# Varying a minibinder against a universal stress protein

The target is a universal stress protein from Pseudomonadota. Its binding site combines a beta strand, whose backbone can pair with another strand, with neighbouring helices and loops.

Target sequence: MFKHLLIPTDGSELSKEAVRSGIRLAHELGAKVTALYVMPDYNALIYGAEALLTINAAEFDAHVQKYADKALHFVEHLAREQNVPCATVRTASASIYRAIVKQAQDLDCDLICMASHGRKGISELLLGSETQKVLTHSSIPVLVHRAVPKEREKT

The starting minibinder, 73 residues long: MTPLEMALKLFDILIRMHKEDGIDVFLLQIVDDKTGKRYTFEIILYGEEDEDEEEDENILRYEEDDVIFEIRR

Predicted starting complex, target first:
């Protein structure tokens, strides 16, 4: 049933929680994982980016690729630790949710694993805009879980 | 397999993830291939014997051991 999970990641701490949870889930299911990194579309960044005037296009692209490498390597590392087969995909898109939904379909994934924030004492997830859009547009199952701080602060 | 059966297949794993990683809220959406209908399960795993406060009519509760599943309809 659940045999191929898509785990989107952007290298953020929130997405790393999704990676940990998704890899653990894949291990329990005997499933494989595809990690997806969605890169910015360079043409979509051209409008009025004066704050980045000291960065040329080639140097900007190299930074984007290096960050993608780092984010995807994190997933591969965790997958290896749990003996979960893992492939990585990076794609450029102006629309993160569309890239996620399309890659899930193109790769025949049967579950998308994402994380979201939630407030303690309130039973509802605080969904980001891309997560809400994936839920609205996905034709395959989506699992969203609340990210929990690793070292939980005393409050 | 029905959306409910798919969700139940995951519940045992979600309980273990809660106990080990502290994850306590899940949202699972399943789309029925034939009807296109979206089934959304809000799954809340509490490790407490008593809830802080709840007077909810749209939430189904299921208890197993120290964990409470709540499913929002």
């Amino acid at each position: 049933m659940f045999k191929h999970l898509l785990i989107p990641t952007d290298g953020s701490e929130l997405s790393k929680e999704a990676v940990r949870s998704g890899i653990r889930l894949a291990h329990e299911l005997g499933a494989k994982v595809t990690a997806l990194y969605v890169m910015p579309d360079y043409n979509a960044l051209i409008y009025g980016a004066e704050a980045l005037l000291t960065i040329n296009a080639a140097e900007f692209d190299a930074h984007v690729q290096k960050y993608a490498d780092k984010a995807l390597h994190f997933v591969e590392h965790l997958a290896r630790e749990q003996n979960v087969p893992c492939a990585t995909v990076r794609t450029a898109s102006a629309s993160i949710y569309r890239a996620i939904v399309k890659q899930a379909q193109d790769l025949d994934c049967d579950l998308i694993c994402m994380a979201s924030h939630g407030r303690k004492g309130i039973s509802e997830l605080l969904l980001g805009s891309e997560t809400q859009k994936v839920l609205t547009h996905s034709s395959i199952p989506v699992l969203v879980h609340r990210a929990v701080p690793k070292e939980r602060e005393k409050t | 397999m029905t959306p409910l059966e798919m969700a139940l297949k995951l519940f045992d794993i979600l309980i273990r993830m809660h106990k080990e990683d502290g994850i306590d809220v899940f949202l699972l959406q399943i789309v029925d291939d034939k009807t296109g209908k979206r089934y959304t399960f809000e799954i809340i795993l509490y490790g407490e014997e008593d809830e802080d406060e709840e007077e909810d009519e749209n939430i189904l509760r299921y208890e197993e051991d120290d964990v409470i599943f709540e499913i929002r309809r």

All structures and outcomes here come from computation, with nothing measured in the lab. Each round makes one or more substitutions in the running best, which at first is the starting design.

## Round 1: V25N

Val25, on the binder's first strand, rests against the target's Leu125 and Arg146. Does a polar asparagine suit this spot?

Predicted binding is essentially unchanged. Asn25 trades those contacts for the target's Val148 but keeps the backbone hydrogen bond to Arg146, which may explain the tolerance.

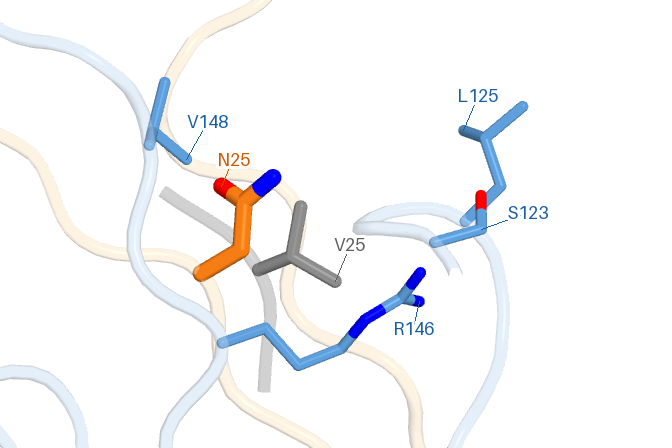
V25N, with the old side chain in gray, the new one in orange, and target residues including Leu125, Arg146 and Val148 in blue. Each close-up shows one of several predicted models, with close polar atoms joined by dashes; the discussion ignores those that don't recur across predictions.

## Round 2: L28V

Further along that strand, Leu28 lies against the target's Leu143. What if it shrinks to valine?

The predicted effect is neutral. The binder shifts, but Val28 still reaches Leu143, so a smaller hydrophobic side chain seems sufficient.

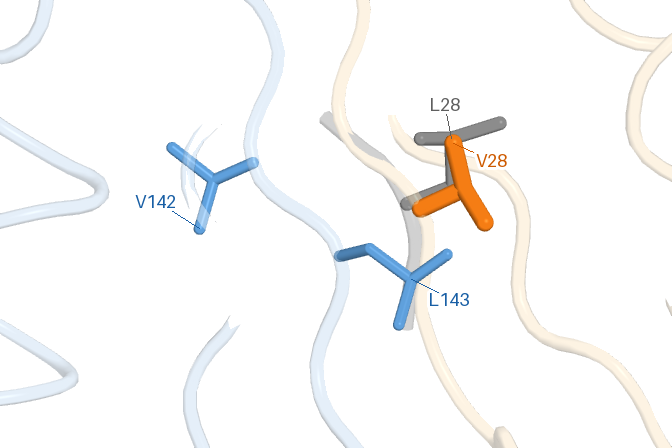
L28V beside the target's Val142 and Leu143.

## Round 3: I13Y

Ile13, on the binder's helix, touches the target's Leu25, Glu28 and Leu29. How does tyrosine compare?

It performs about equally in silico. Tyr13 meets the same residues, suggesting room for a ring but little reward for one.

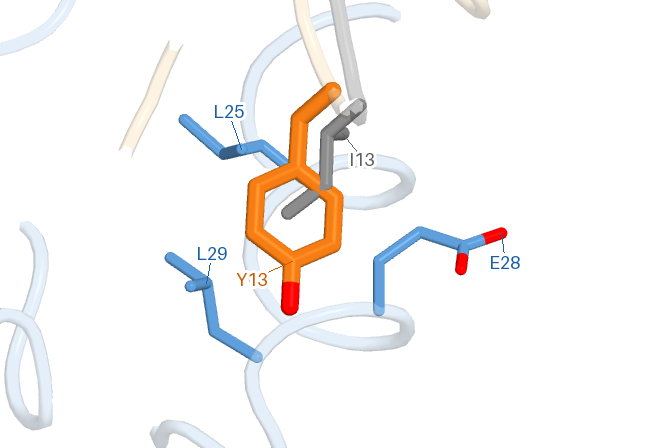
I13Y with the target's Leu25, Glu28 and Leu29.

## Round 4: F26E/Q29E

On the binder's first strand, Phe26 contacts the target's Leu143 and His145, while Gln29 contacts its Leu135 and Val142. What happens when both become glutamate?

Predicted binding stays about level. Glu26 forms salt bridges with the target's Arg119 and Arg146, while Glu29 loses a hydrogen bond to the Leu135 backbone. Gains and losses may be cancelling.

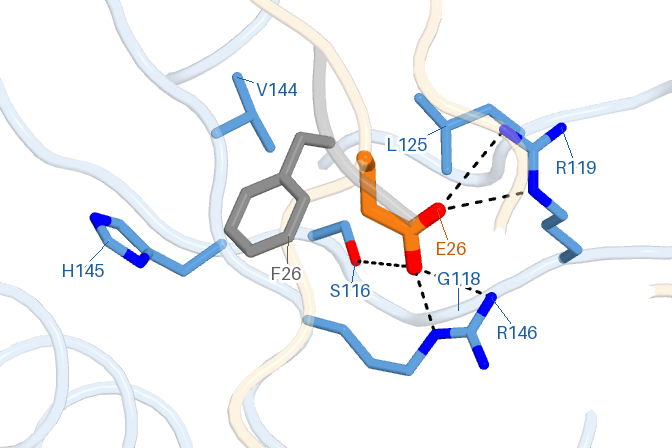
F26E among the target's Ser116, Arg119, His145 and Arg146.

## Round 5: M6L/I13F/L27E

On the binder's helix, Met6 touches the target's Met1 and Phe2, and Ile13 its Leu25, Glu28 and Leu29. The binder's Leu27 leans on the target's Leu135 and pairs with the backbone of its Val144. What does replacing all three do?

The predicted loss is large, and no reliable binding arrangement emerges. A charge in Leu27's hydrophobic surroundings is a plausible cause, though the three effects cannot be separated.

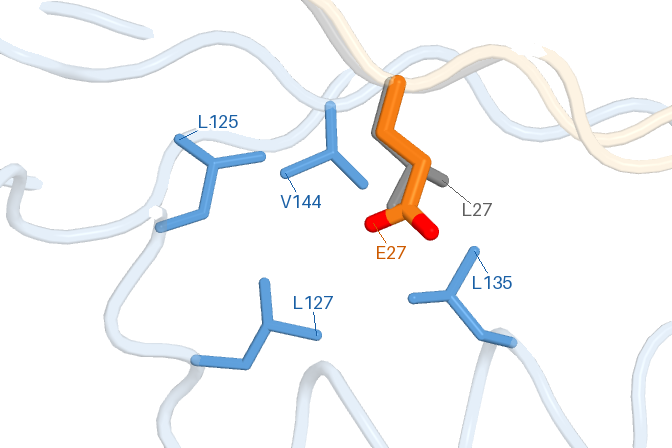
L27E near the target's Leu125, Leu127, Leu135 and Val144.

## Round 6: V31L/D33K

The binder's Val31 meets the target's Ser139, while Asp33, in the binder loop beyond it, has no consistent partner. How do leucine and lysine fare here?

Predicted binding is improved, and this becomes the running best. Leu31 keeps the Ser139 contact and Lys33 just grazes that residue. These contacts hardly explain the gain, and neither substitution can take sole credit.

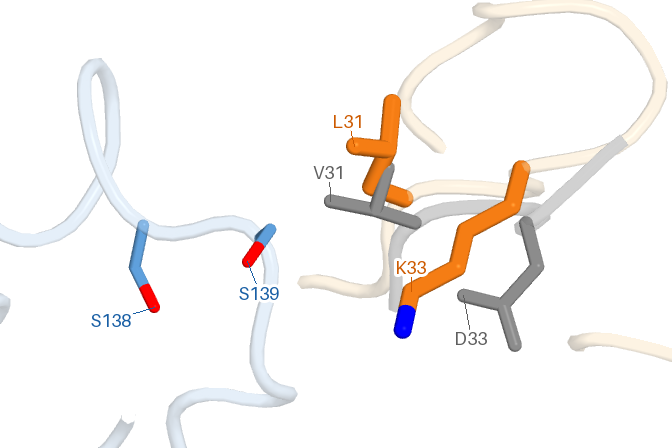
V31L/D33K beside the target's Ser138 and Ser139.

## Round 7: D24L

Asp24 opens the binder's first strand and forms a salt bridge with the target's Arg146. Can leucine take its place?

This variant is expected to be a much weaker binder. Leu24 finds no lasting contact, and the salt bridge is gone. A greasy side chain probably suits this polar edge poorly.

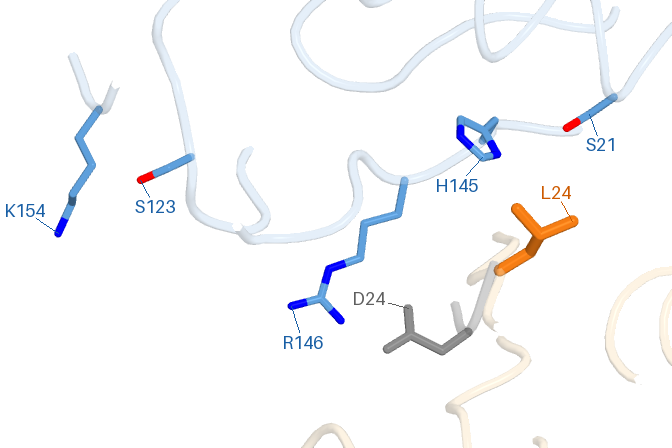
D24L with the target's Ser21, His145 and Arg146.

## Round 8: L27G

In the running best, Leu27 nestles against the target's Leu125 and Leu135. What if its side chain is removed?

Predicted binding is reduced. Gly27 keeps the backbone hydrogen bond to the target's Val144, but the packing disappears and the binder shifts. Glycine's flexibility may also loosen the strand.

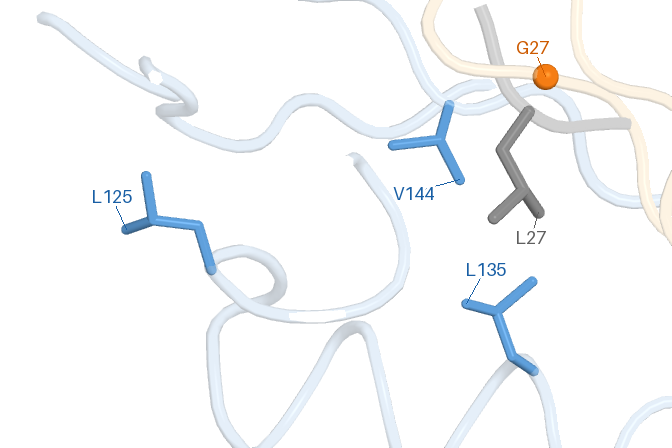
L27G with the target's Leu125, Leu135 and Val144.

## Round 9: L10I/Q29M/I44V

The binder's Leu10 touches the target's Phe2 and Leu29, Gln29 the target's Leu135, and second-strand Ile44 the target's Ser123. What comes of changing them together?

The result is a predicted loss. Met29 adds packing against the target's Ser138 and Val142, and Val44 keeps its contact, but Ile10 no longer reaches Leu29. Poorer helix packing or the missing glutamine amide could be responsible.

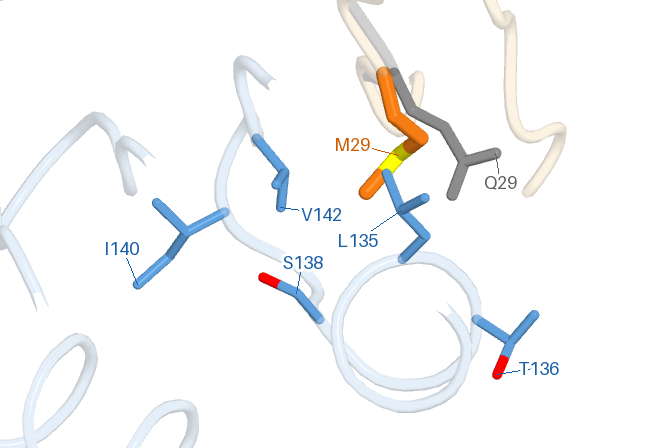
Q29M among the target's Leu135, Ser138 and Val142.

## Round 10: D24N/L31Y

The binder's Asp24 pairs with the target's Arg146, and its Leu31 touches the target's Ser139. How do asparagine and tyrosine compare?

The pair underperforms in silico. Tyr31 still meets Ser139, while neutral Asn24 only brushes the target's Arg146 and Val148. Losing the salt bridge without compensation may matter, although tyrosine could contribute.

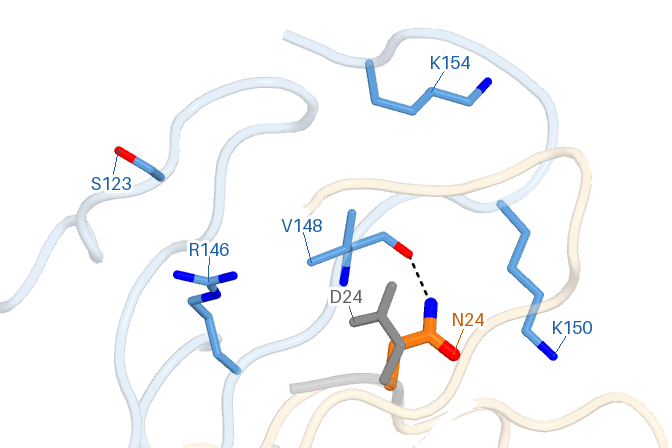
D24N near the target's Arg146 and Val148.

## Round 11: I68E

Ile68, on the binder's fourth strand, makes no regular contact with the target. Does a charge here matter?

Predicted binding is about the same. Glu68 also stays clear of the target, which probably explains why.

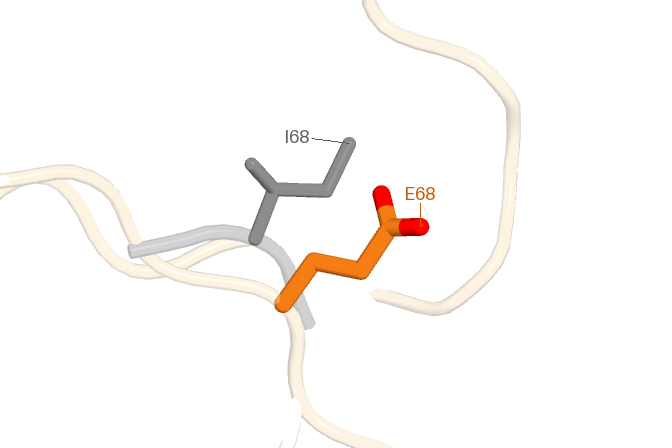
I68E, with no target residue near enough to show.

## Round 12: L28M/L31Q

The binder's Leu28 and Leu31 sit against the target's Leu143 and Ser139, respectively. What do methionine and glutamine bring?

The predicted effect is negative. Both contacts persist and Met28 also reaches the target's Phe2, so the contacts offer no clear explanation.

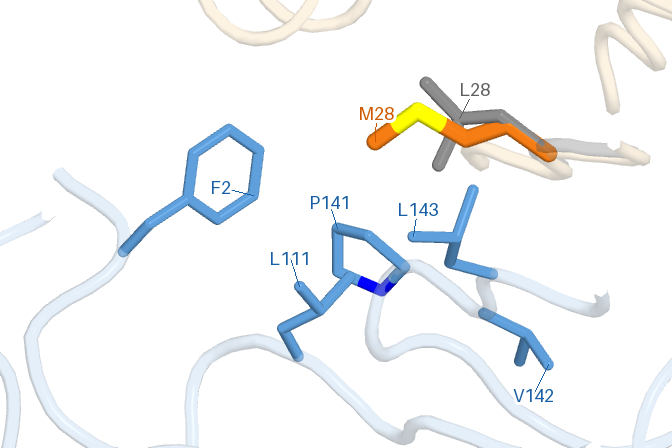
L28M with the target's Phe2, Leu111 and Leu143.

## Round 13: Q29L

The binder's Gln29 lies against the target's Leu135 and pairs with the backbone of its Val142. Is leucine a match for this position?

Predicted binding is sharply reduced. The new leucine keeps both contacts, but the binder's Val25 and Leu27 lose their packing against the target's Leu125 and Leu135, respectively. A branched, nonpolar side chain may disturb how the strand sits.

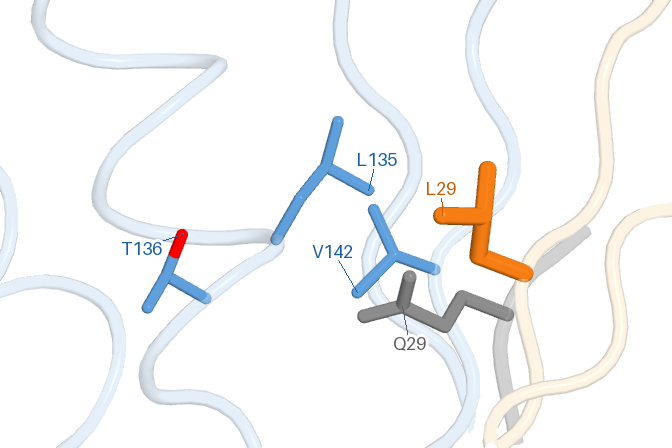
Q29L beside the target's Leu135, Thr136 and Val142.

## Round 14: L10G/L28V/E55K

The binder's Leu10 contacts the target's Phe2 and Leu29, its Leu28 contacts the target's Leu143, and its loop residue Glu55 has no steady partner. How does this trio of substitutions fare?

It underperforms badly in silico, and the binder cannot be placed with confidence. L28V alone was tolerated earlier, so suspicion falls on Gly10, which removes a hydrophobic side chain and may destabilize the helix. A role for Lys55 remains possible.

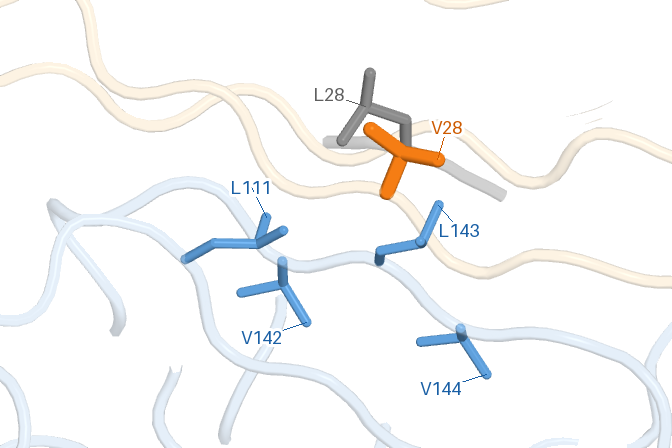
L28V, overlaid on the earlier design's pose, with the target's Leu111, Val142, Leu143 and Val144.

## Round 15: L27P/L31P

The binder's Leu27 touches the target's Leu125 and Leu135, and its Leu31 the target's Ser139. What happens with proline at both strand positions?

A large predicted loss follows. Pro31 adds contacts with the target's Ile140 and Pro141, while Pro27 retains a backbone bond to the target's Val144 but loses its packing. Proline has a constrained backbone and no amide hydrogen, so it likely distorts the strand.

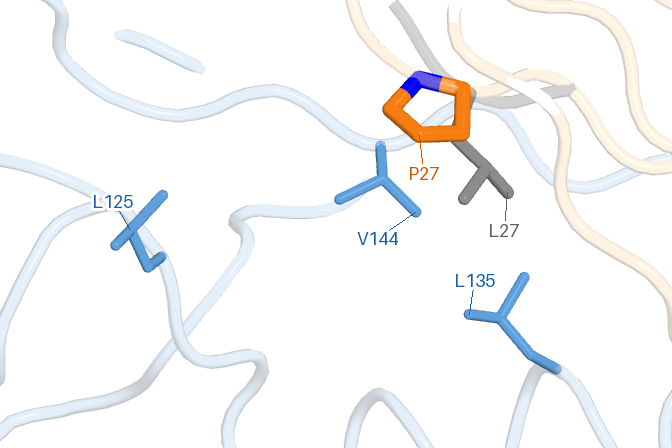
L27P with the target's Leu125, Leu135 and Val144.

## Round 16: D24K/Q29N/D66G

The binder's Asp24 bridges to the target's Arg146, its Gln29 meets the target's Leu135 and Val142, and its loop residue Asp66 has no stable contact. What if lysine, asparagine and glycine replace them?

The combination outperforms the running best in silico and takes its place. Lys24 only skims the target's Ser21, Asn29 keeps glutamine's contacts, and Gly66 remains unengaged. The binder shifts, bringing its Met17 against the target's Glu28 and its Leu27 against the target's Leu127.

The target's Arg24 loses both a repulsive neighbour, the binder's Arg16, and a salt bridge to the binder's Glu20. The new seating may underlie the gain, and the Asp24 salt bridge is evidently dispensable here.

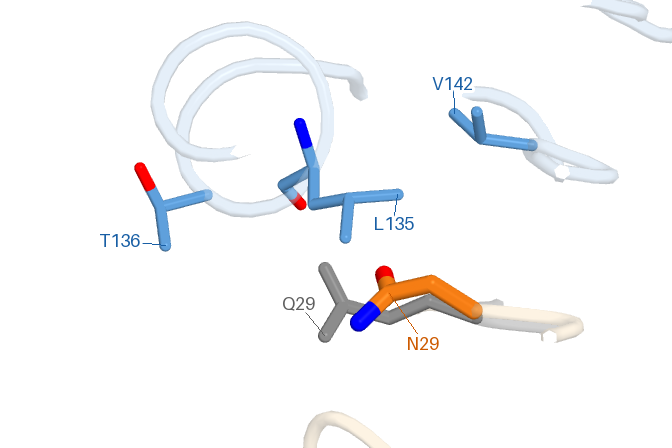
Q29N beside the target's Leu135, Thr136 and Val142.

## Round 17: N29Q

The binder's Asn29 now touches the target's Leu135 and Val142. What does returning to glutamine do?

It brings a predicted gain and is carried forward. Gln29 has the same partners, while the binder's Leu31 regains contact with the target's Ser139. The longer side chain may seat the strand better, which suggests that the previous gain came from D24K, D66G or both.

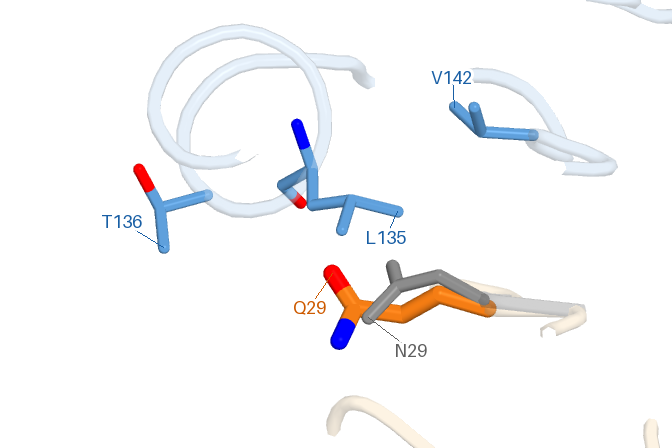
N29Q with the target's Leu135, Thr136 and Val142.

## Round 18: Q29E

Glutamate has nearly the shape of glutamine. Can it stand in for the binder's Gln29 against the target's Leu135 and Val142?

The predicted effect is strongly negative, even though Glu29 keeps both contacts. A charge may be costly beside hydrophobic Leu135 and nearby backbone oxygens. In round 4, Glu26 or the different starting sequence may have masked that cost.

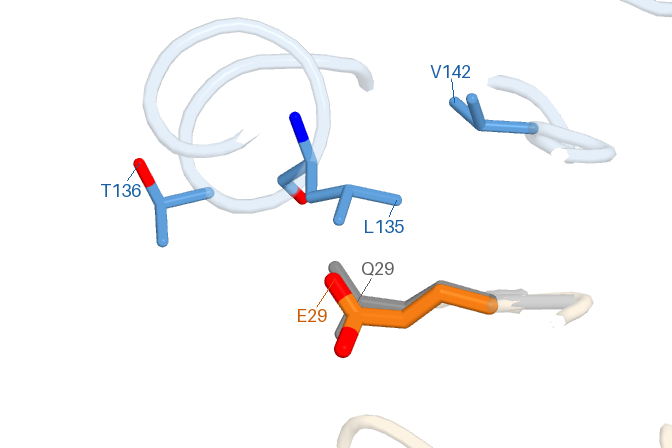
Q29E near the target's Leu135, Thr136 and Val142.

## Round 19: L28F/Q29M/R38L

The binder's Leu28 and Gln29 rest on the target's Leu143 and Leu135. Its second-strand Arg38 hydrogen bonds to the target backbone at Leu135, Thr136 and Ser138. What do three nonpolar replacements do?

Predicted binding is greatly reduced, with no trustworthy model of the complex. Leucine cannot make arginine's side-chain hydrogen bonds, methionine lacks glutamine's amide, and phenylalanine may crowd the interface. Any of these could contribute.

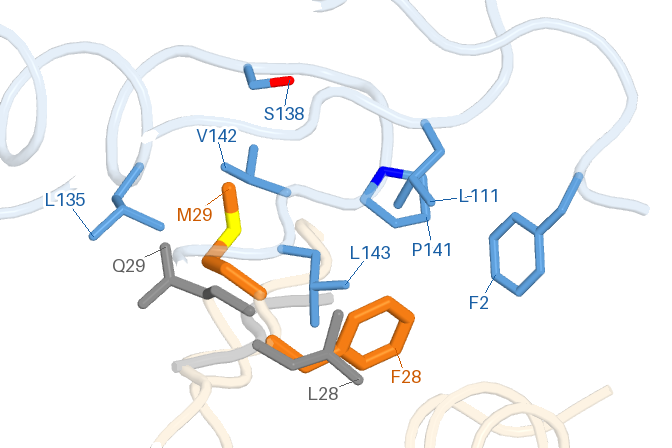
L28F/Q29M among the target's Phe2, Leu135, Val142 and Leu143.

## What this target wants from a binder

The overall best comes from round 17. It carries D24K/V31L/D33K/D66G and is expected to be a much stronger binder than the start.

Its sequence: MTPLEMALKLFDILIRMHKEDGIKVFLLQILDKKTGKRYTFEIILYGEEDEDEEEDENILRYEEDGVIFEIRR

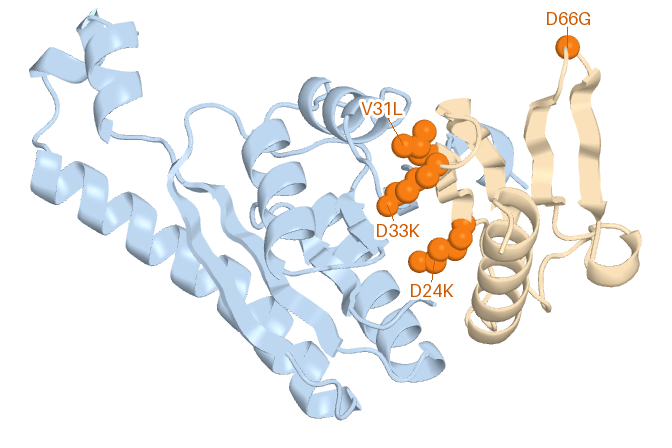
The whole final complex, with the target in pale blue, the binder in pale orange and side chains that differ from the start as orange spheres.

The predictions favor a binder strand whose residues 25, 27 and 29 pair with the backbone of the target's Arg146, Val144 and Val142. Along that strand, they favor hydrophobic leucine at 27, leucine or valine at 28, and glutamine at 29, which beats asparagine, leucine and glutamate in direct comparisons. The binder's Leu31 and Lys33 are favored as a pair near the target's Ser139, while its Lys24 and Gly66 are likewise supported only together.

In the best model, the binder's helix lays nonpolar Met6, Leu10, Ile13 and Met17 over the target's Phe2, Leu25 and Leu29, and tyrosine was tolerated at binder position 13. The binder's Arg38 grips the target backbone, and its Arg16 and Glu42 form salt bridges with the target's Glu28 and Arg146, though none of these three is tested alone.

On the binder, the predictions argue against leucine at 24, glycine at 27, and leucine or glutamate at 29. Combined substitutions also suggest avoiding prolines in the pairing strand, a charge at 27, glycine at 10 and the removal of Arg38.